# Changes to a minibinder against a YCII-related protein

The target was a YCII-related domain-containing protein from the Parcubacteria group.

Target sequence: MKKYFVLYKASPEQFKKWMSTSKEEQQKGMEAWNAWIEKHKADIVDGGTPLSKVKQVTTKGVTDIHNDIGGYMIVQAESHEAAAKLMQDSPHFSDMEGADAGTIEVMEMPEWPTQ

Starting binder sequence: SLEEIVERFLELFEEFAKKMDPSQRRRAERLLREFLDFVEDLEDDDYDEDYQYLAAAWMYLYLARQLMKLANE

Predicted starting complex, target first:
């Protein structure tokens, strides 16, 4: 199987909306995340971490920037399409209202020859 | 606000820590320290308030999930 790099993206507006929900709704969302991870544990290579504090590096120096990337994961799957389908039921979309929903990007990690 | 996110995490910590044995509680206290250190670093940085809020919210979701998972072990 190949590995696929998964980026979880959400805007500040999307997170502010989520954080304004009740504690009970937030706990249900966290339970959904834990259930999704358990359901797909055989497919998860790296459960990931939150991502923040972005530094952009160019030939002119290092600057602090913003992006909408909040977390990552690495999964394994039989194909790129199969990896993407794993994400369709992601709890990342649990507050689903069209343009208010976050997005997930799934990228292939090809095996690179050593030497 | 960052304060609201911290208050929500502390509420979850207290709720779940009551049910933990000493070993689980030590691991939960590490999660609490990680979260509080992260927020302190955010307050020291020159990032704007929306970015600080976003970063804290992602970390809150991550660490709160770990806390809930730990409580069920």
């Amino acid at each position: 199987m190949k590995k696929y790099f998964v980026l979880y993206k959400a805007s500040p507006e999307q997170f502010k909306k989520w954080m304004s929900t009740s504690k009970e709704e937030q706990q249900k969302g966290m339970e959904a995340w834990n259930a999704w991870i358990e359901k797909h544990k055989a497919d998860i290579v790296d459960g990931g971490t939150p991502l923040s504090k972005v530094k952009q590096v160019t030939t002119k120096g290092v600057t602090d920037i913003h992006n909408d990337i909040g977390g990552y994961m690495i999964v394994q799957a039989e194909s790129h399409e199969a990896a993407a389908k794993l994400m369709q039921d992601s709890p990342h979309f649990s507050d689903m209202e069209g343009a208010d929903a976050g997005t997930i990007e799934v990228m292939e990690m090809p095996e690179w020859p050593t030497q | 606000s960052l304060e609201e996110i911290v208050e929500r995490f502390l509420e979850l910590f207290e709720e779940f820590a009551k049910k933990m044995d000493p070993s689980q509680r030590r691991r939960a206290e590490r999660l609490l320290r990680e979260f509080l250190d992260f927020v302190e670093d955010l307050e020291d940085d020159d990032y704007d308030e929306d970015y600080q809020y976003l970063a804290a919210a992602w970390m809150y979701l991550y660490l709160a999930r770990q806390l809930m998972k730990l409580a069920n072990e």

Every structure and outcome below reflects a prediction model's view of the interface, and none was measured in a lab.

## Around target Q26, K53 and P12

Mutant 1 made R8P and A64L in the starting binder, the first template. Binder R8, in helix 1, had hydrogen-bonded to target Q26, and A64, in helix 3, had rested on target M30. With these changes, the binder was predicted to bind about as before, and the template stayed. P8 made no lasting contact, while L64 reached both Q26 and M30, so the loss and gain may have cancelled.

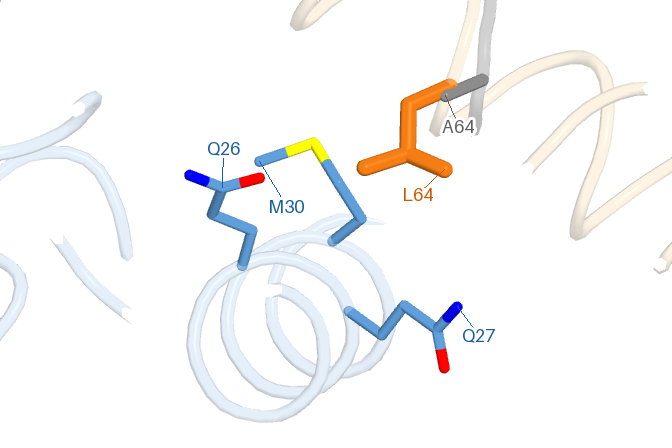
A64L near target Q26, Q27 and M30, with the old side chain gray, the new one orange and target residues blue. Here and below, any dashes link polar atoms that lie close in one sampled model; a bond that most other predictions lack is treated as absent in the text.

Mutant 2 combined Y47R and D50F. Binder loop residue Y47 had lain against target K53 and D64, and D50, in helix 3, had formed a salt bridge with target K16. In the computational screen, the pair was predicted to weaken binding greatly. The mutant could not be placed reliably on the target. Removing an acid and adding a base near these lysines plausibly spoiled the charge match.

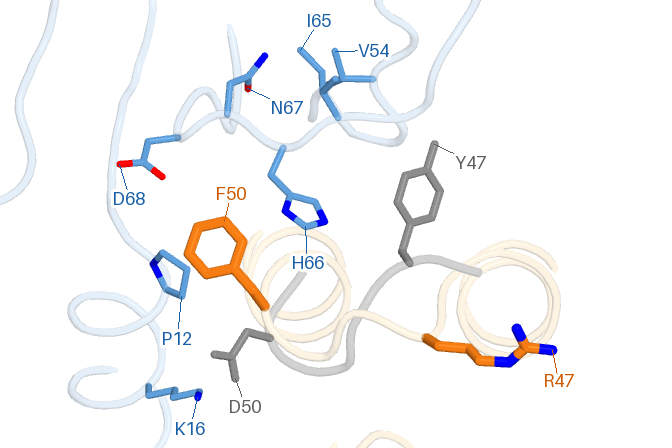
Y47R and D50F laid onto the template's pose, near target P12, K16, V54 and H66.

Mutant 3 carried L54A and Y62W in helix 3. L54 had touched target P12 and F15, and Y62 target P50. It was flagged as probably far tighter in the prediction, and became the template. A54 kept only P12, while W62 spread across target G48, T49 and P50. Binder D50 also gained contact with P12. The smaller alanine may have let the helix settle better, though the two changes were not separated.

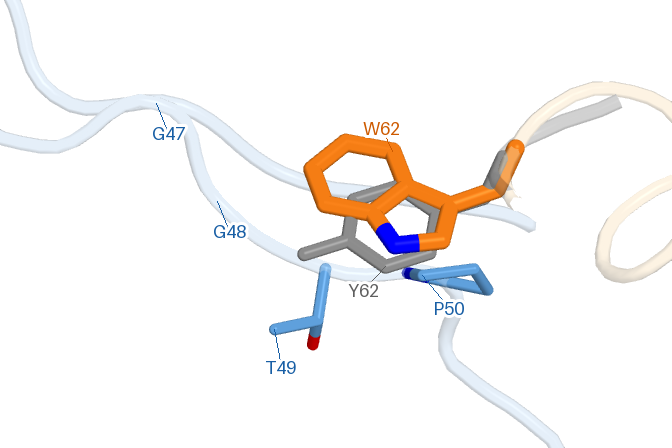
Y62W beside target G48, T49 and P50.

## The target's H66 loop and K23 helix

Mutant 4 made Y47M and Y51N. In this template, Y47 had touched target K53 and H66 and hydrogen-bonded to the V54 backbone. Y51, in helix 3, had touched target P12 and H66 and hydrogen-bonded to D68. Versus the template, modelled binding was worse. M47 kept only K53, and N51 hydrogen-bonded to H66 but lost P12 and D68. Asparagine was probably too short to span that site.

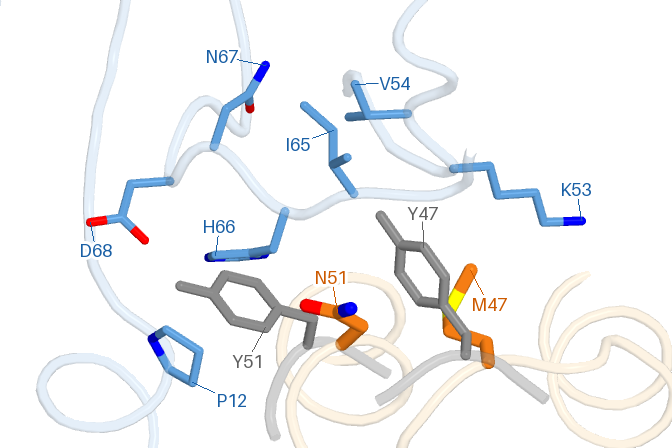
Y51N and Y47M among target P12, K53, V54, H66 and D68.

Mutant 5 paired R8Q with the loop change D48V. R8 had lain along target K23 and hydrogen-bonded to Q26 and the T21 backbone, while D48 had touched target H66. With both changes, the binder was expected to bind less avidly. Q8 held only Q26, and V48 still met H66. Arginine's reach may have mattered, although its loss had been tolerated alongside A64L.

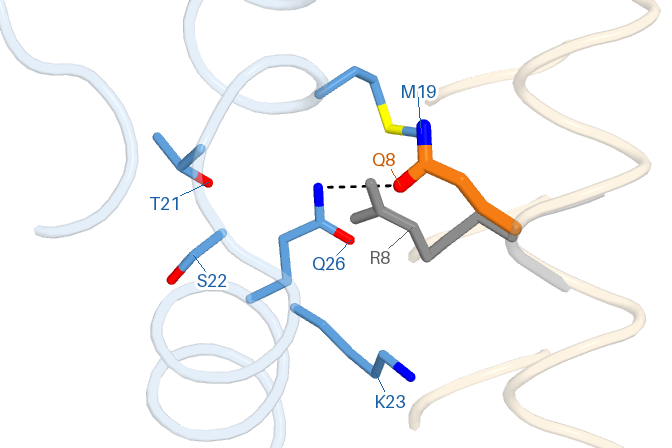
R8Q near target T21, K23 and Q26.

Mutant 6 carried Y51R and A64K. Y51 had spanned target P12, H66 and D68, and A64 had touched target M30. The screen predicted much weaker binding. R51 kept only H66. K64 stayed on M30, but binder R8 and L12 lost contact with target K23. The missing aromatic ring and a charge beside methionine were both plausible costs.

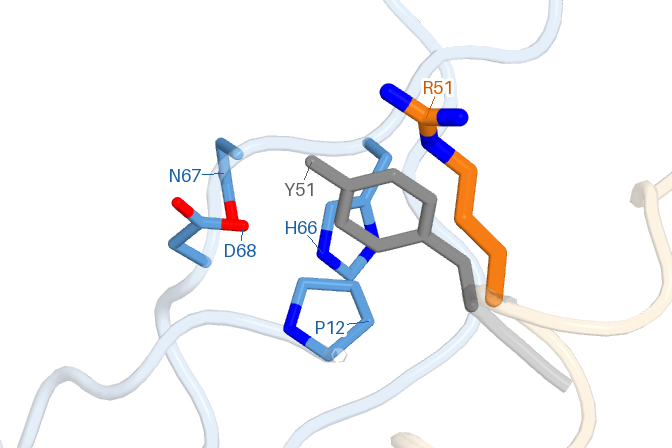
Y51R beside target P12, H66 and D68.

Mutant 7 made E15R and A64S. E15, in helix 1, had formed a salt bridge with target K23 and a hydrogen bond with Q27, and A64 had met target M30. The prediction flagged it as probably looser than the template. R15 kept the Q27 bond, while K23 paired with binder E11 instead. S64 still touched M30. Reversing the charge likely displaced the lysine.

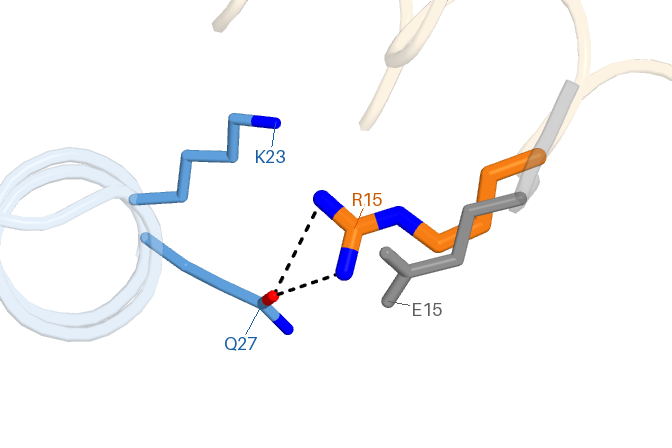
E15R beside target K23 and Q27.

## Target P12, S52 and H66

Mutant 8 combined F16D and A54D. F16, in helix 1, had only grazed target Q27, and A54 had sat on target P12. Once these changes were made, computed binding was far worse. D16 had no stable partner, while D54 touched P12 and hydrogen-bonded to target H66. Burying a charge at 54 may have cost more than that bond repaid, and losing F16 may have disturbed the binder's own packing.

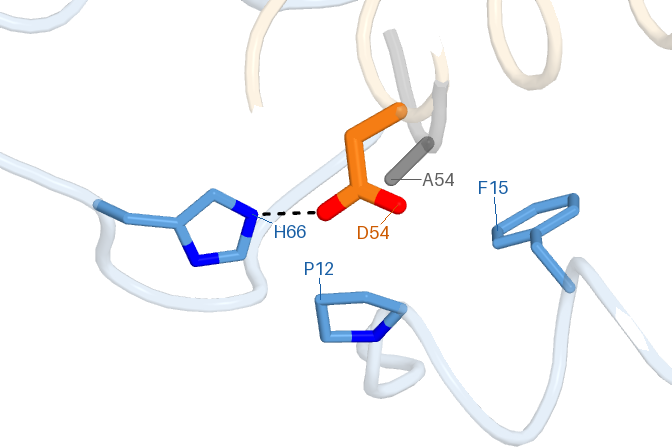
A54D among target P12, F15 and H66.

Mutant 9 carried F38M and Y51V. F38, in helix 2, had leaned on target K53, and Y51 had linked target P12, H66 and D68. Against the template, it was predicted to bind worse. M38 made no consistent contact, and V51 reached only H66. Like the other replacements for Y51, valine gave up P12 and D68, suggesting a shared cause.

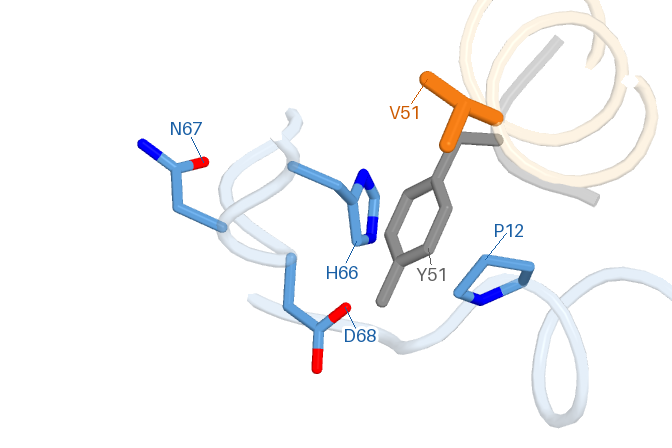
Y51V near target P12, H66 and D68.

Mutant 10 made D48H and A55T. D48 had touched target H66, and A55, in helix 3, had just brushed target S52. With this pair, the modelled binder bound less avidly. H48 left H66, T55 pressed against S52, and binder Y51 lost its hydrogen bond to target D68. The branched threonine may have nudged the helix out of position.

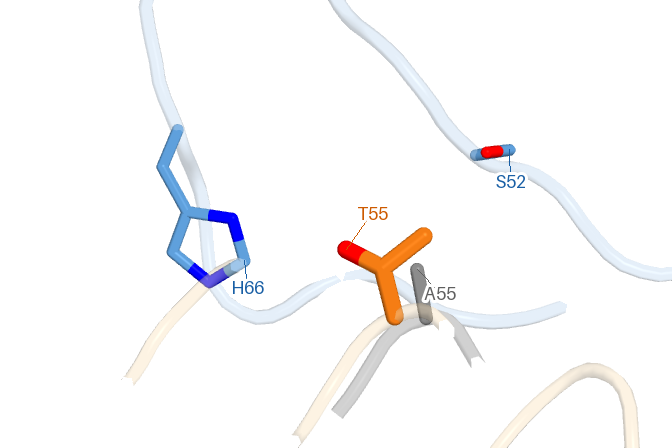
A55T beside target S52 and H66.

## Target W18, M19 and M30

Mutant 11 paired M59L and Y60W in helix 3. M59 had rested on target P50, while Y60 had nestled among target W18, M19 and M30 and hydrogen-bonded to Q26. In the screen, these changes were predicted to weaken binding sharply. L59 kept P50, but W60 lost M19 and the Q26 bond. The site likely suited tyrosine's smaller ring and hydroxyl.

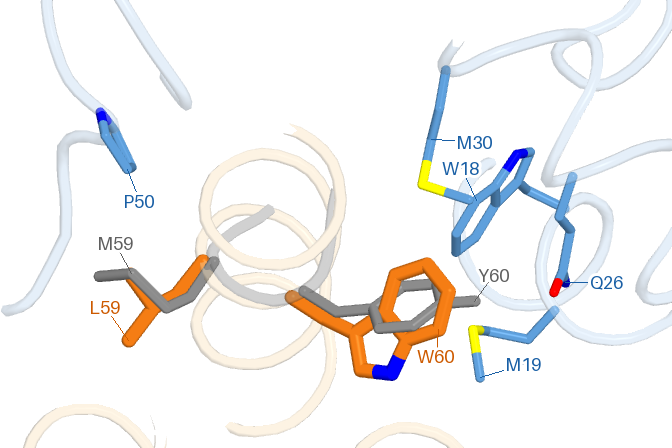
Y60W and M59L with target W18, M19, Q26, M30 and P50.

Mutant 12 carried E15M and L61Y. E15 had engaged target K23 and Q27, and L61, in helix 3, had touched target W18. It was flagged as probably looser in the model. Y61 added target M30 and W33, hydrogen-bonding to the latter, while M15 lost the salt bridge and only skimmed Q27. The lost charge pair, or strain from the larger ring, may have outweighed those gains.

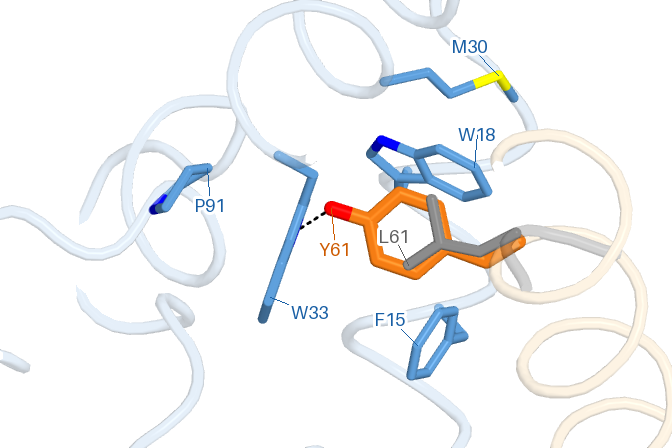
L61Y among target W18, M30 and W33.

## Around target K16, K23 and K53

Mutant 13 made D50E and A55I. D50 had touched target P12 and paired with K16, and A55 had scarcely reached target S52. With the changes made, the binder was expected to bind worse. E50 kept P12 but lost the salt bridge despite its unchanged charge, suggesting that length mattered. I55 met S52, and the bond from binder Y51 to target D68 disappeared, as it had with T55.

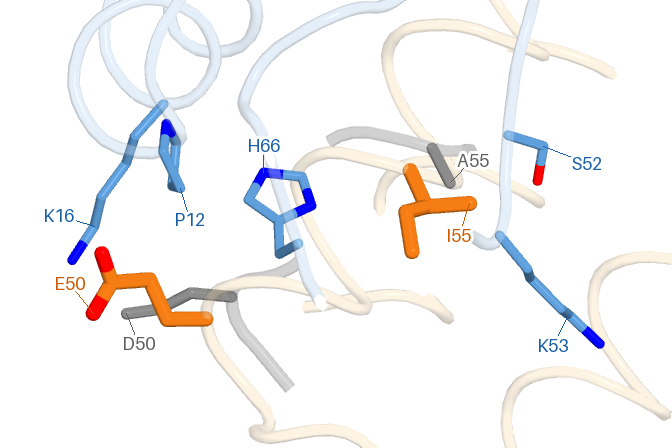
D50E and A55I near target P12, K16 and S52.

Mutant 14 combined E15N and F38M. E15 had held target K23 and Q27, and F38 had touched target K53. Versus the template, computed binding was worse. Neither new side chain kept a steady contact, and K23 again turned to binder E11. Every replacement for E15 had lost its salt bridge, a likely contributor, though none was tested alone.

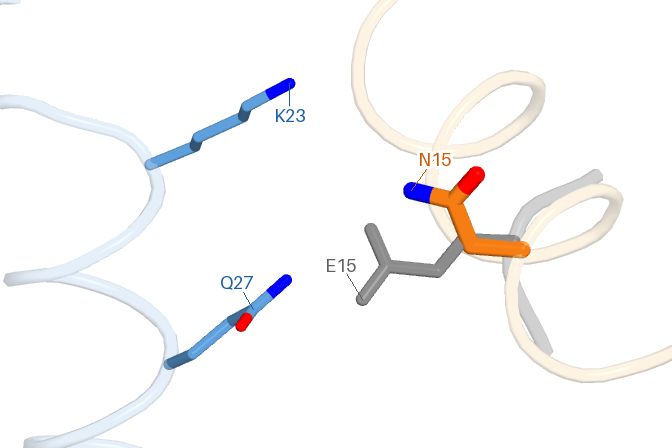
E15N near target K23 and Q27.

Mutant 15 carried Y47M and W62Y. Y47 had touched target K53 and H66 and bonded to the V54 backbone, while W62 had covered target G48, T49 and P50. With these changes, the binder was predicted to bind more avidly, and it became the template. M47 only grazed target S52, K53 and H66, and Y62 kept T49 and P50. Binder D45 regained a salt bridge with K53, but some rejected mutants had that too, so the contacts did not explain the gain.

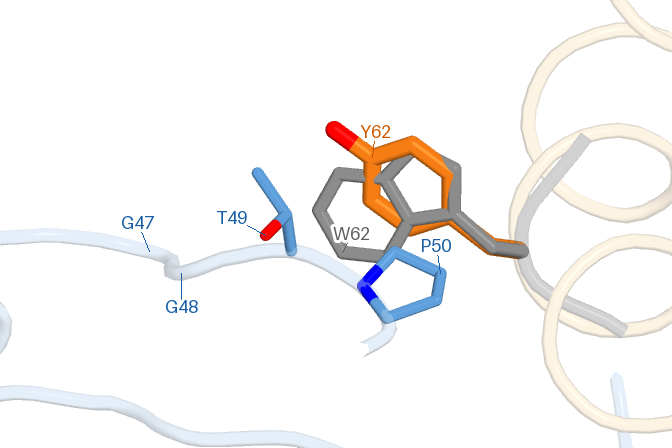
W62Y beside target G48, T49 and P50.

Mutant 16 made L12H and A64V. L12, in helix 1, had lain across target K23, Q27 and M30, and A64 had also touched M30. The screen predicted weaker binding, and the template stayed. H12 hydrogen-bonded to Q27 but lost M30, which V64 retained. The polar ring was perhaps a poorer partner for methionine than leucine had been.

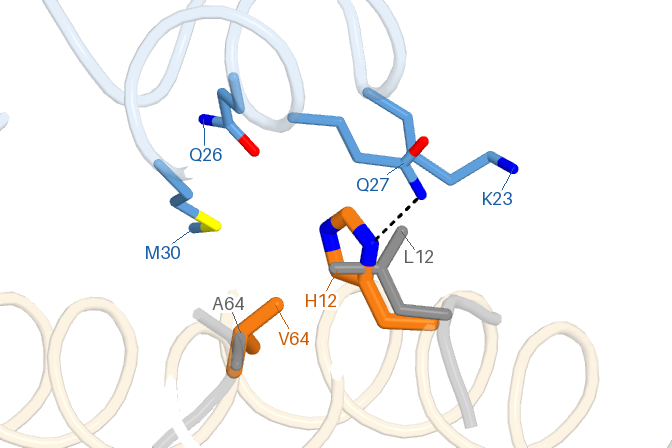
L12H and A64V near target K23, Q26, Q27 and M30.

## The whole interface

Mutant 15 was the best design, with a confidently modelled interface and far better predicted binding than the start. Because position 62 had returned to tyrosine, only Y47M and L54A remained, and together they accounted for the improvement.

Final binder sequence: SLEEIVERFLELFEEFAKKMDPSQRRRAERLLREFLDFVEDLEDDDMDEDYQYAAAAWMYLYLARQLMKLANE

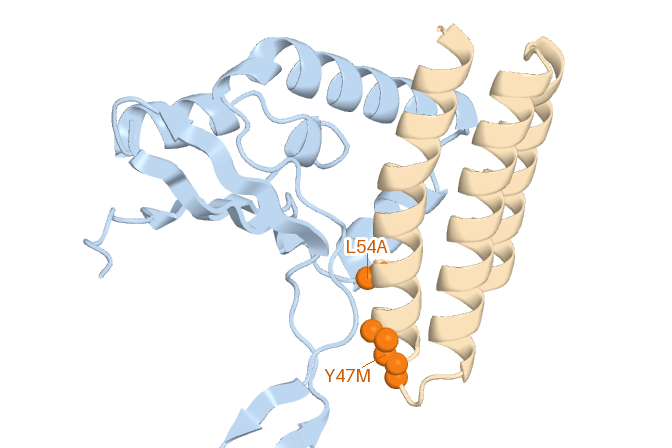
The final complex, with the target pale blue, the binder pale orange and the changed side chains M47 and A54 as orange spheres.

The predictions favored a binder whose helix 3 laid aromatic and aliphatic side chains on the target's nonpolar surface. Binder W58, never varied, met target Y8, F15, G70 and H92. Binder L61 met target W18 and W33, M59 and Y62 covered target P50, and L12 and A64 flanked target M30. Tyrosine appeared to suit binder positions 51 and 60, where it combined ring packing with hydrogen bonds to target D68 and Q26, respectively. The favored designs had alanine at 54 and 55, and the best had a flexible methionine at 47.

Around that core, the predictions favored acids facing the target's lysines: binder E15 for K23, D50 for K16, and D41 and D45 for K53. They disfavored mutants that replaced E15 or D50, exchanged Y51 or Y60, put a charge at 54 or 64, or added a branched residue at 55. A new hydrogen bond was no guarantee of better predicted binding. Since all changes came in pairs, each preference at a single position remained an inference.